The binder covered a mostly helical surface of a 4-oxalocrotonate tautomerase domain-containing protein from Maritalea. It lay along a helix bearing both charged and hydrophobic side chains and reached across the loop that follows it.

Target sequence, possibly one domain of the protein: MPLLHVKALPQSTQVNVPEVLRKTCIAIADAYGCPVEYVSATWQEIAPDHYVVGGQGGAVRQPTHTHPPVAELLCLKGKDEATIEATLQAAGQSLGEGLGLGGNVFVTYHQVGKGRIYDDGAVYK

Starting nanobody sequence: QVQLQESGGGLVQAGGSLRLSCAVSGIAVSSAIMYWYRQAPGKQRELVAIILRSGDTYYADSAKGRFTISRDNTKNTVYLQMDNLKPEDTAVYYCNANRNGKNYWGQGTQVTVSS

Folding the sequences together gives this model.
């Protein structure tokens, strides 16, 4: 059930965003310990000039340091700390490699408790 | 250095079988997510099969029921058993390893399925 939402400035035309997201979902599933079909990702492009750092003018292209990309990984509560760390590593490493950014990505881990998800016609308890 | 070498390709008649091998050096196949991809002339490279570090396997719809990915950790080799081959399976088949986000590719092996 992990969901990765990625926000990024426009990427090079050589980047195959769908393939990067596919490999990232597979890497997350591998680390998290769930079927690959339970992991999904979305991509949202940040318009040029709509990413601002520390009162500076907006960035129009990918910075040389972390973020963007800024990604949020939404998971069910209940994984231990080692699994959470491994999952974050998998997500960040896969995104960075696929986007040609190395370690210059930013990923946060967010947990949702029981009774806080509507999925497939029911509230997940 | 990490190296992947595919072998086992060739010419086979429709309905036949082939077993592809990917010999890996420089990393343990059990430490990586291992993939088979294929690319037919003029087409995009497409996923065929996956084996996770856990050993769990996944297949593209075109491969389900006909192809089997496996690995032998002692030989450090990944296999693709291809049964009931069809002319549309004709492609160059690539082995790919992903370890710690890094991708390593082999040079590919040609599979040609004749009618």
């Amino acid at each position: 059930m992990p969901l990765l939402h990625v926000k990024a400035l426009p990427q090079s035309t050589q980047v195959n965003v769908p393939e990067v997201l596919r490999k990232t979902c597979i890497a997350i599933a591998d680390a998290y310990g769930c079927p690959v079909e339970y992991v999904s990702a979305t991509w949202q492009e940040i318009a040029p000039d709509h990413y601002v750092v520390g009162g500076q003018g907006g960035a129009v292209r990918q910075p040389t340091h972390t973020h963007p990309p800024v990604a949020e990984l939404l998971c069910l509560k209940g994984k231990d700390e080692a699994t959470i760390e491994a999952t974050l590593q998998a997500a960040g490493q896969s995104l960075g490699e696929g986007l040609g950014l190395g370690g210059n990505v930013f990923v946060t881990y967010h947990q949702v408790g029981k009774g806080r998800i509507y999925d497939d016609g029911a509230v997940y308890k | 250095q990490v190296q992947l070498q595919e072998s086992g390709g060739g010419l086979v008649q429709a309905g036949g079988s082939l077993r592809l091998s990917c010999a890996v050096s420089g990393i343990a196949v059990s430490s990586a997510i291992m993939y088979w991809y294929r690319q037919a002339p003029g087409k995009q490279r497409e996923l065929v099969a996956i084996i996770l570090r856990s050993g769990d396997t996944y297949y593209a719809d075109s491969a389900k029921g006909r192809f089997t990915i496996s690995r032998d950790n002692t030989k450090n080799t990944v296999y693709l058993q291809m049964d009931n081959l069809k002319p549309e399976d004709t492609a160059v088949y690539y082995c790919n390893a992903n370890r710690n986000g890094k991708n390593y590719w082999g040079q590919g092996t040609q599979v040609t399925v004749s009618s």

All structures and outcomes here were computed, not measured, so the predicted effects on binding may be mistaken. Residues are numbered sequentially along each chain, without an antibody numbering scheme.

At the start, the binder's CDR1 lay against target K23, I26, A27 and D30, and CDR2 against I26, D30 and V36. CDR3 hydrogen-bonded to target K23, while framework residues reached E19, R22 and K23. Each design was made from the best one so far, called the parent, and compared with it.

## Design 1: position 52

The first replacement was L to F at position 52 in CDR2, where the leucine rested against target D30. It was predicted to be very harmful, and no reliable binding pose emerged. A rigid aromatic ring may have been too bulky for the space the leucine filled.

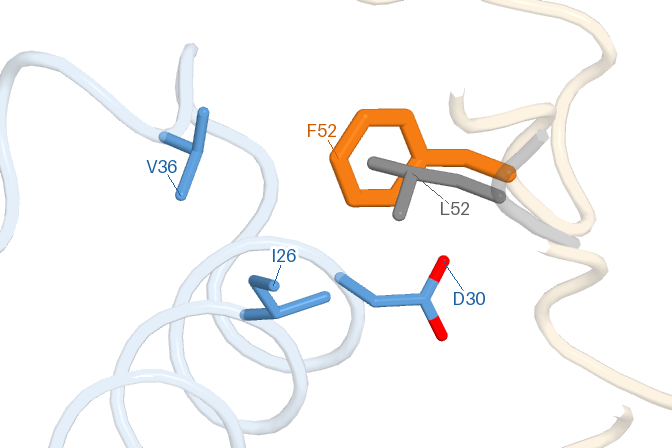
L to F at position 52 near target I26, D30 and V36, with the old side chain gray, the new one orange and the target's residues blue. These views use one predicted model apiece and draw its polar contacts as dashes; some don't hold up in repeat predictions, and the text doesn't count them.

## Design 2: positions 33 and 58

This design combined I to Y at position 33 in CDR1 with Y to F at position 58 in CDR2. The isoleucine had touched target I26, A27 and D30, and the tyrosine target V36. The pair scored far below the parent in silico and could not be placed confidently on the target. A tyrosine at 33 might crowd the helix, but this design could not separate the two effects.

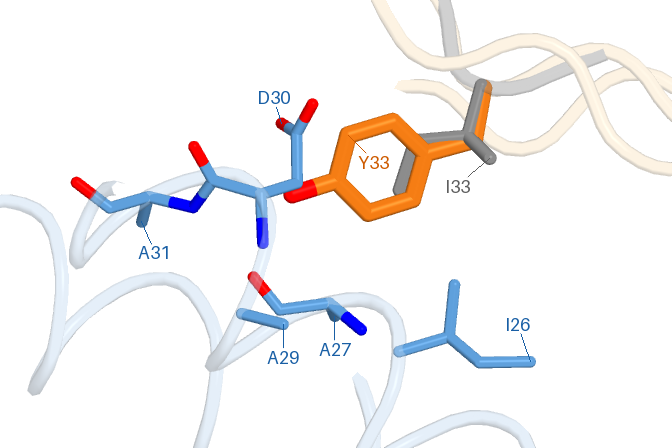
I to Y at position 33, overlaid on the parent's pose, beside target I26, A27 and D30.

## Design 3: position 50

Binder I50 in CDR2 sat against target I26, and the replacement was I to T at position 50. The result was a large predicted loss, with the pose left uncertain. Threonine is smaller and more polar, so it probably made a poorer partner for the target's hydrophobic isoleucine.

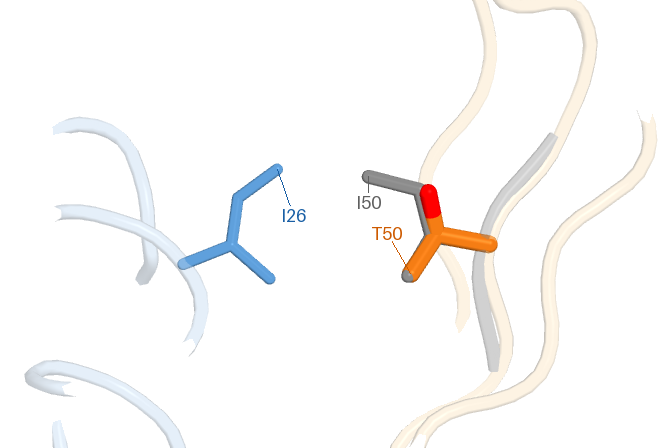
I to T at position 50, overlaid on the parent's pose, beside target I26.

## Design 4: position 58

Here Y to F at position 58 was tested alone, removing the hydroxyl from the ring that leaned on target V36. The design underperformed badly in silico and had no dependable pose. Phenylalanine should still suit a valine, so that contact did not explain the result. This replacement could have been enough to account for the loss in design 2.

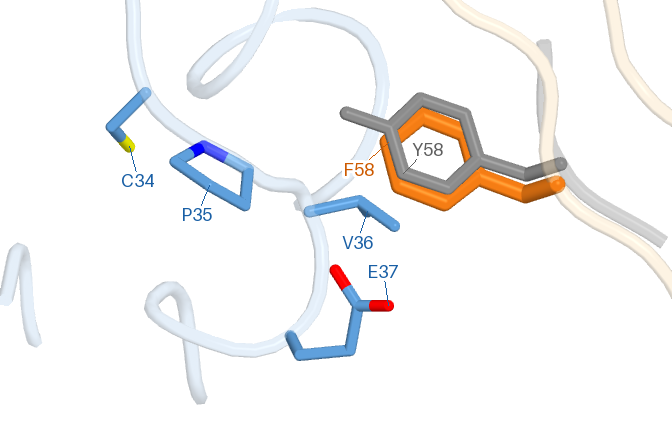
Y to F at position 58, with target C34, P35, V36 and E37.

## Design 5: positions 98 and 103

Two CDR3 replacements came together, N to K at position 98 and N to H at position 103. Binder N98 had only grazed target K23, whereas N103 hydrogen-bonded to it. The combination was expected to hurt greatly, and no convincing complex formed. Placing a lysine beside the target's lysine may have caused repulsion, though the histidine could also have disrupted the hydrogen bond.

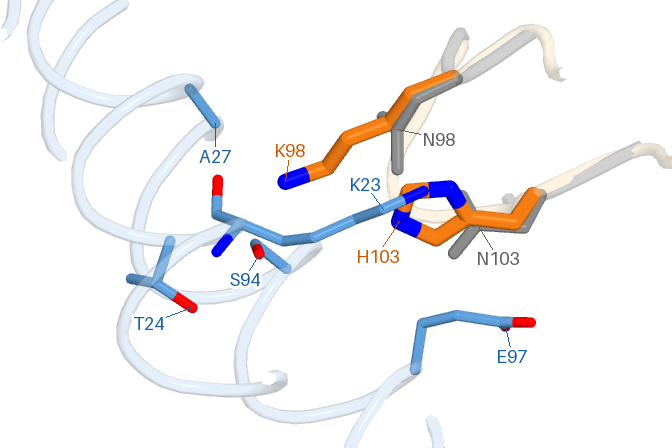
N to K at position 98 and N to H at position 103, overlaid on the parent's pose, near target K23, A27 and E97.

## Design 6: position 103

The replacement was N to D at position 103, the asparagine that hydrogen-bonded to target K23. This design far outperformed the parent in silico and became the new parent.

Binder D103 formed a salt bridge with target K23. Elsewhere, binder N100 came to rest on target Q93, while framework Y37 lost its hydrogen bond to target E19 and its contact with K23. Aspartate is nearly the same shape as asparagine, so the likely benefit was a complementary charge added without extra bulk.

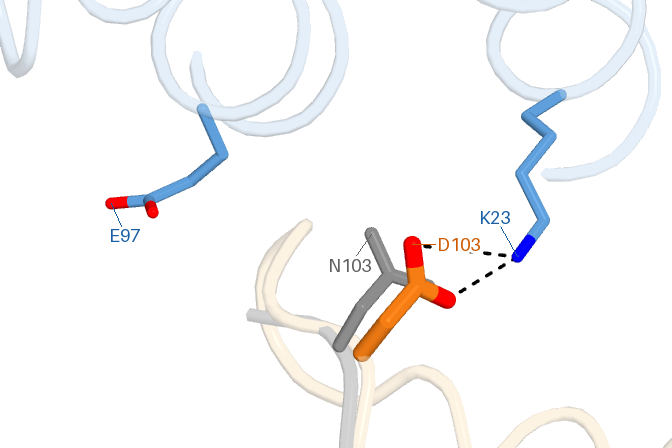
N to D at position 103, with target K23 and E97.

## Design 7: position 101

Binder G101 in CDR3 lay just within reach of target Q93, S94 and E97, on another helix. Replacing G to A at position 101 was predicted to be harmless, scoring about level with the parent, which was kept. The new methyl group pressed against target Q93 and E97, but binder I33 left target A27 and binder N100 left Q93. The contacts gained and lost may have cancelled out.

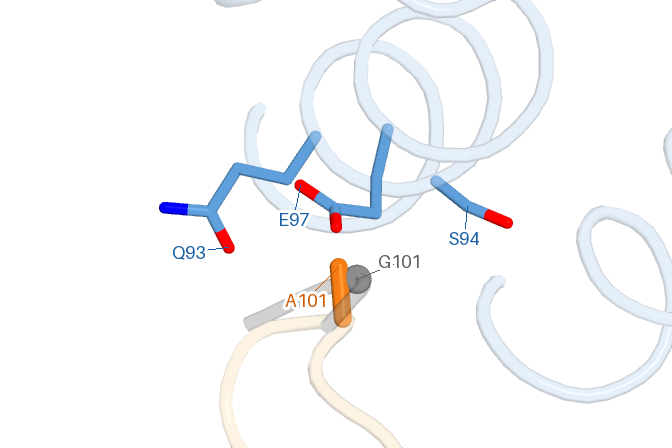
G to A at position 101, facing target Q93, S94 and E97.

## Design 8: position 35

Next came Y to N at position 35 in CDR1, whose ring lay on target I26 in this parent. A large loss was predicted. The asparagine made no lasting contact with the target, and the binder shifted its pose. The short polar side chain probably could not replace the broad ring against the helix.

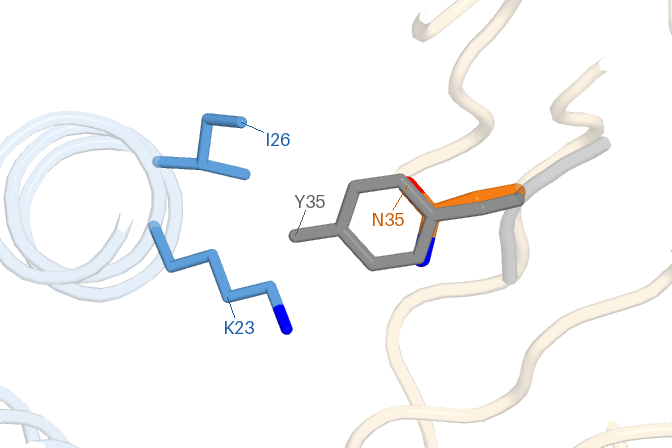
Y to N at position 35, with target K23 and I26.

## Design 9: positions 54 and 58

This CDR2 design paired S to R at position 54 with Y to W at position 58. The serine had brushed target D30, and the tyrosine had rested on target V36. Together they gave a clear predicted gain, and the design became the parent, with D103 retained.

Binder R54 lay against target G33 in the loop, W58 kept the contact with V36, and binder Y37 regained its hydrogen bond to target E19. The longer arginine and wider indole ring may have covered this end of the site more fully, but neither could be credited alone.

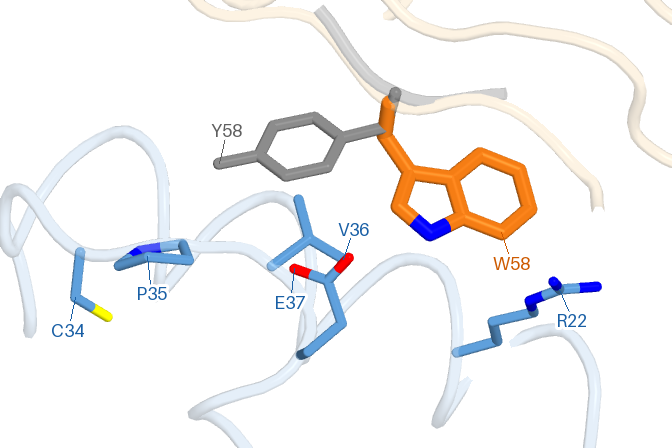
Y to W at position 58, with target R22, P35, V36 and E37.

## Design 10: positions 52 and 54

The replacements were L to H at position 52 and R to T at position 54. In the parent, the leucine touched target D30 and V36, and the arginine target G33. The design scored far below the parent in silico, without a trustworthy pose. Histidine put a polar ring in place of an aliphatic side chain, and threonine may have been too short to reach the loop. Either could have contributed.

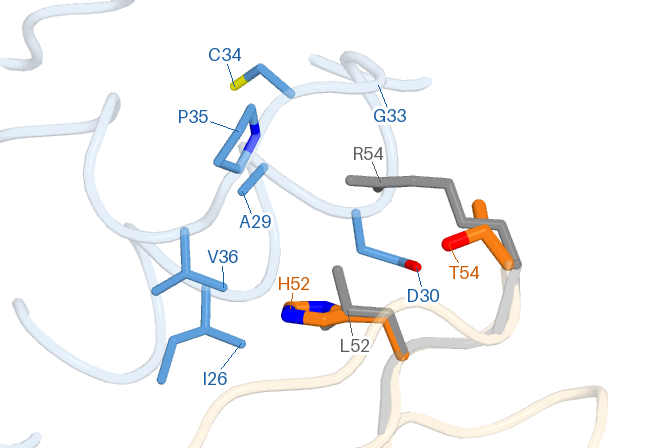
L to H at position 52 and R to T at position 54, overlaid on the parent's pose, near target D30, G33 and V36.

## Design 11: position 35

Binder Y35 now lay across target K23 and I26, and this design made the replacement Y to K at position 35. It was expected to hurt severely, and no reliable pose was found. Like the earlier asparagine, lysine lacked the flat ring that seemed to suit this spot, and it may also have repelled target K23.

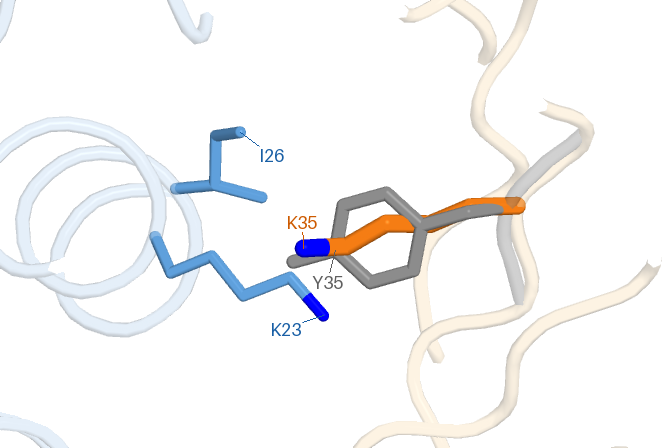
Y to K at position 35, overlaid on the parent's pose, beside target K23 and I26.

## Design 12: position 101

With G to H at position 101, a ring replaced the glycine that skimmed target Q93, S94 and E97. The design underperformed in silico by a wide margin.

The histidine touched target A90 and Q93 and hydrogen-bonded to Q93, and binder L52 reached target A29. However, binder I33 lost target A27, Y35 lost K23, and Y37 lost its bond to E19. Where alanine had been tolerated, the larger ring may have pushed the binder out of its fit on the main helix.

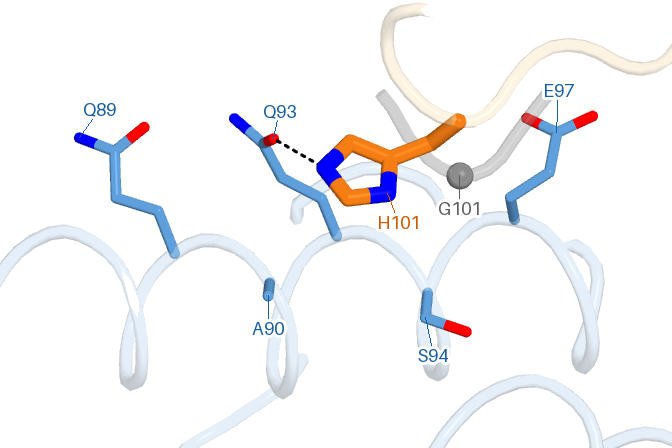
G to H at position 101, with target A90, Q93, S94 and E97.

## Design 13: positions 52 and 96

This design joined L to Y at position 52 with N to E at position 96 in CDR3. The leucine had contacted target D30 and V36, and the asparagine had hydrogen-bonded to target K23. The pair was predicted to be strongly harmful and left the pose unresolved. Tyrosine may have been too bulky, as suspected for phenylalanine. Glutamate could in principle pair with the lysine, but its own effect remained unknown.

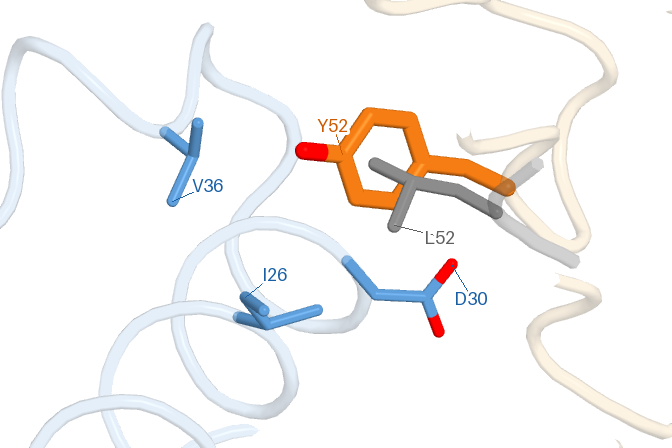
L to Y at position 52, with target I26, D30 and V36.

## Design 14: positions 58 and 96

Here W to I at position 58 accompanied N to R at position 96. The old residues had lain on target V36 and hydrogen-bonded to target K23, respectively. A large predicted loss followed, with no credible complex. Isoleucine offered less surface than tryptophan, and arginine brought positive charge toward the target's lysine, so both were plausible causes.

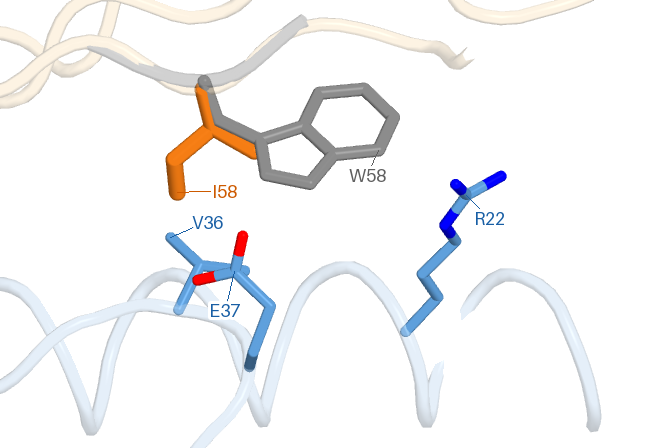
W to I at position 58, overlaid on the parent's pose, near target R22, V36 and E37.

## Design 15: position 98

The replacement N to L at position 98 changed a residue with only a glancing contact to target K23. In silico, the design scored far below the parent. The leucine stayed equally marginal, but binder I33, L47 and N100 lost their contacts with target A27, R22 and Q93, respectively. The local contact did not explain this, and the asparagine may instead have helped to shape CDR3.

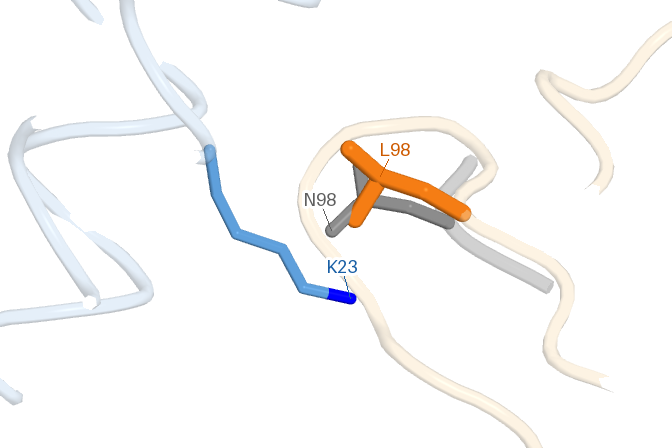
N to L at position 98, beside target K23.

## Design 16: position 103

Binder D103 lay against target K23 and formed a salt bridge with it. The replacement D to I at position 103 was predicted to be very harmful, and the binder had no well-defined pose. Isoleucine offers neither a charge nor a side-chain hydrogen bond, which probably left the lysine poorly matched.

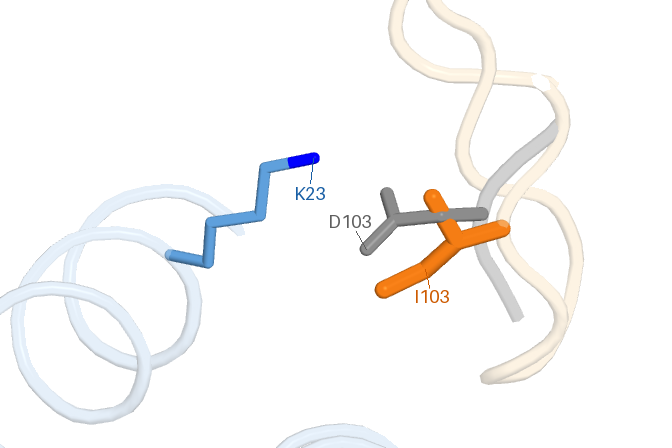
D to I at position 103, overlaid on the parent's pose, beside target K23.

## Design 17: positions 54 and 58

This design combined R to S at position 54 with W to D at position 58, changing the residues that covered target G33 and V36. It underperformed heavily in silico.

The restored serine only brushed target D30, and the aspartate sat close to the like charge of target E37. Binder N100 also lost target Q93, and D103 no longer nestled against K23. Repulsion and the missing ring were likely contributors, although the serine's share was not isolated.

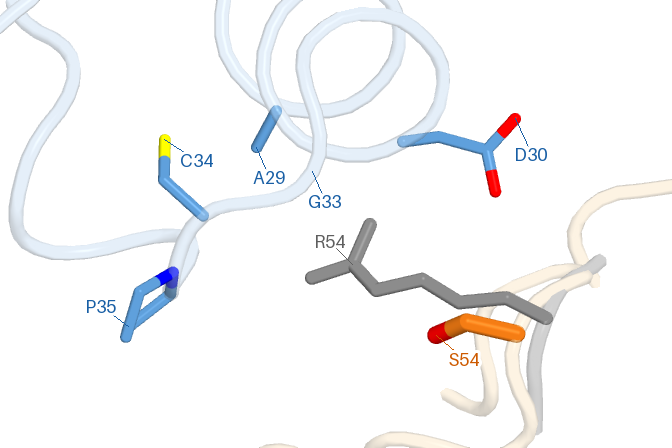
R to S at position 54, with target D30, G33 and C34.

## Design 18: positions 54 and 101

The replacements were R to L at position 54, which had rested on target G33, and G to R at position 101, which had lightly touched target Q93, S94 and E97. The pair was expected to hurt greatly and yielded no reliable pose. Arginine at 101 may have been too large, like histidine, despite the nearby target glutamate, but the change at 54 could also have mattered.

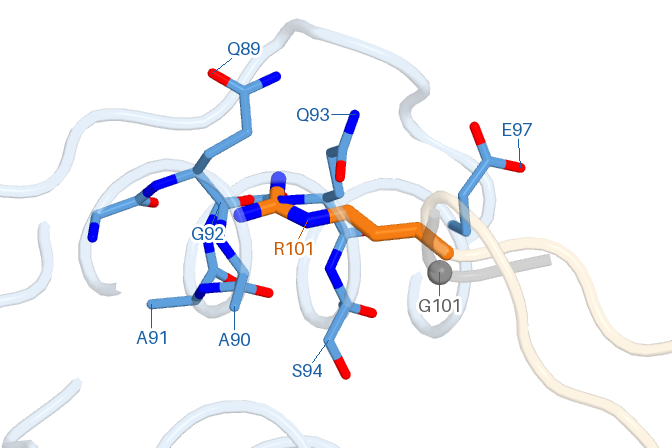
G to R at position 101, overlaid on the parent's pose, near target A90, Q93, S94 and E97.

## Design 19: position 103

The replacement D to N at position 103 returned the starting residue to the site of the salt bridge with target K23. It brought a large predicted loss and an uncertain pose, even with binder R54 and W58 present. Because the shape hardly changed, this supported the inference that the negative charge mattered.

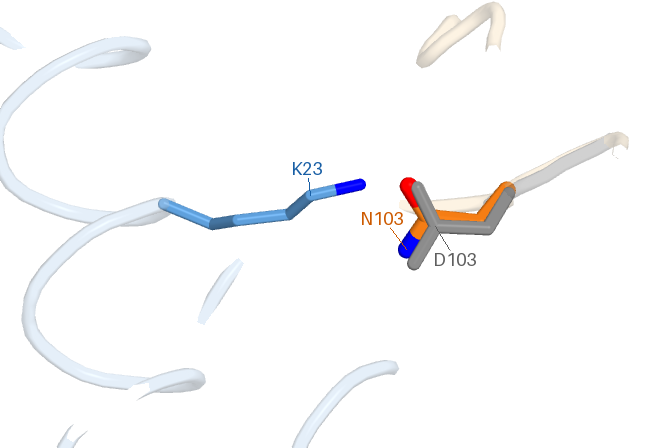
D to N at position 103, overlaid on the parent's pose, beside target K23.

## What the predictions favored

The best design overall was design 9, carrying S to R at position 54, Y to W at position 58 and N to D at position 103. It far outperformed the starting nanobody in silico, and its interface was predicted with confidence.

Final sequence: QVQLQESGGGLVQAGGSLRLSCAVSGIAVSSAIMYWYRQAPGKQRELVAIILRRGDTWYADSAKGRFTISRDNTKNTVYLQMDNLKPEDTAVYYCNANRNGKDYWGQGTQVTVSS

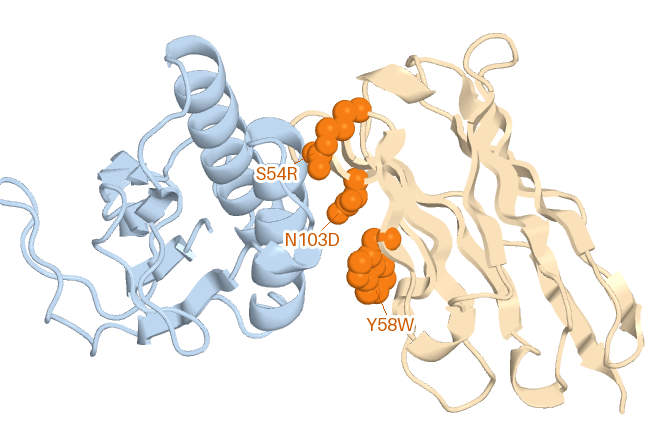
The whole final complex, with the target pale blue, the binder pale orange and the side chains that differ from the start as orange spheres.

The predictions most clearly favored an aspartate at binder position 103 opposite target K23, which also hydrogen-bonded to binder N96. Around target I26 they favored hydrophobic cover from the binder's Y35 ring and I50, alongside I33. Toward the loop they favored leucine at 52 against target D30 and V36, and R54 and W58 as a pair over G33 and V36.

Other contacts were present but never tested directly. Binder R53 held target D30 through a salt bridge and a backbone hydrogen bond, framework Y37 and L47 met target E19 and R22, and binder N100 and K102 rested on target Q93 and E97.

The predictions argued against removing the charge at binder position 103, putting smaller or more polar residues at 35 or 50, and using phenylalanine at 52 or 58 or leucine at 98. They favored keeping 101 as small as glycine or alanine. With less certainty, since those replacements came in pairs, they also discouraged positive charge near target K23 and negative charge near target E37.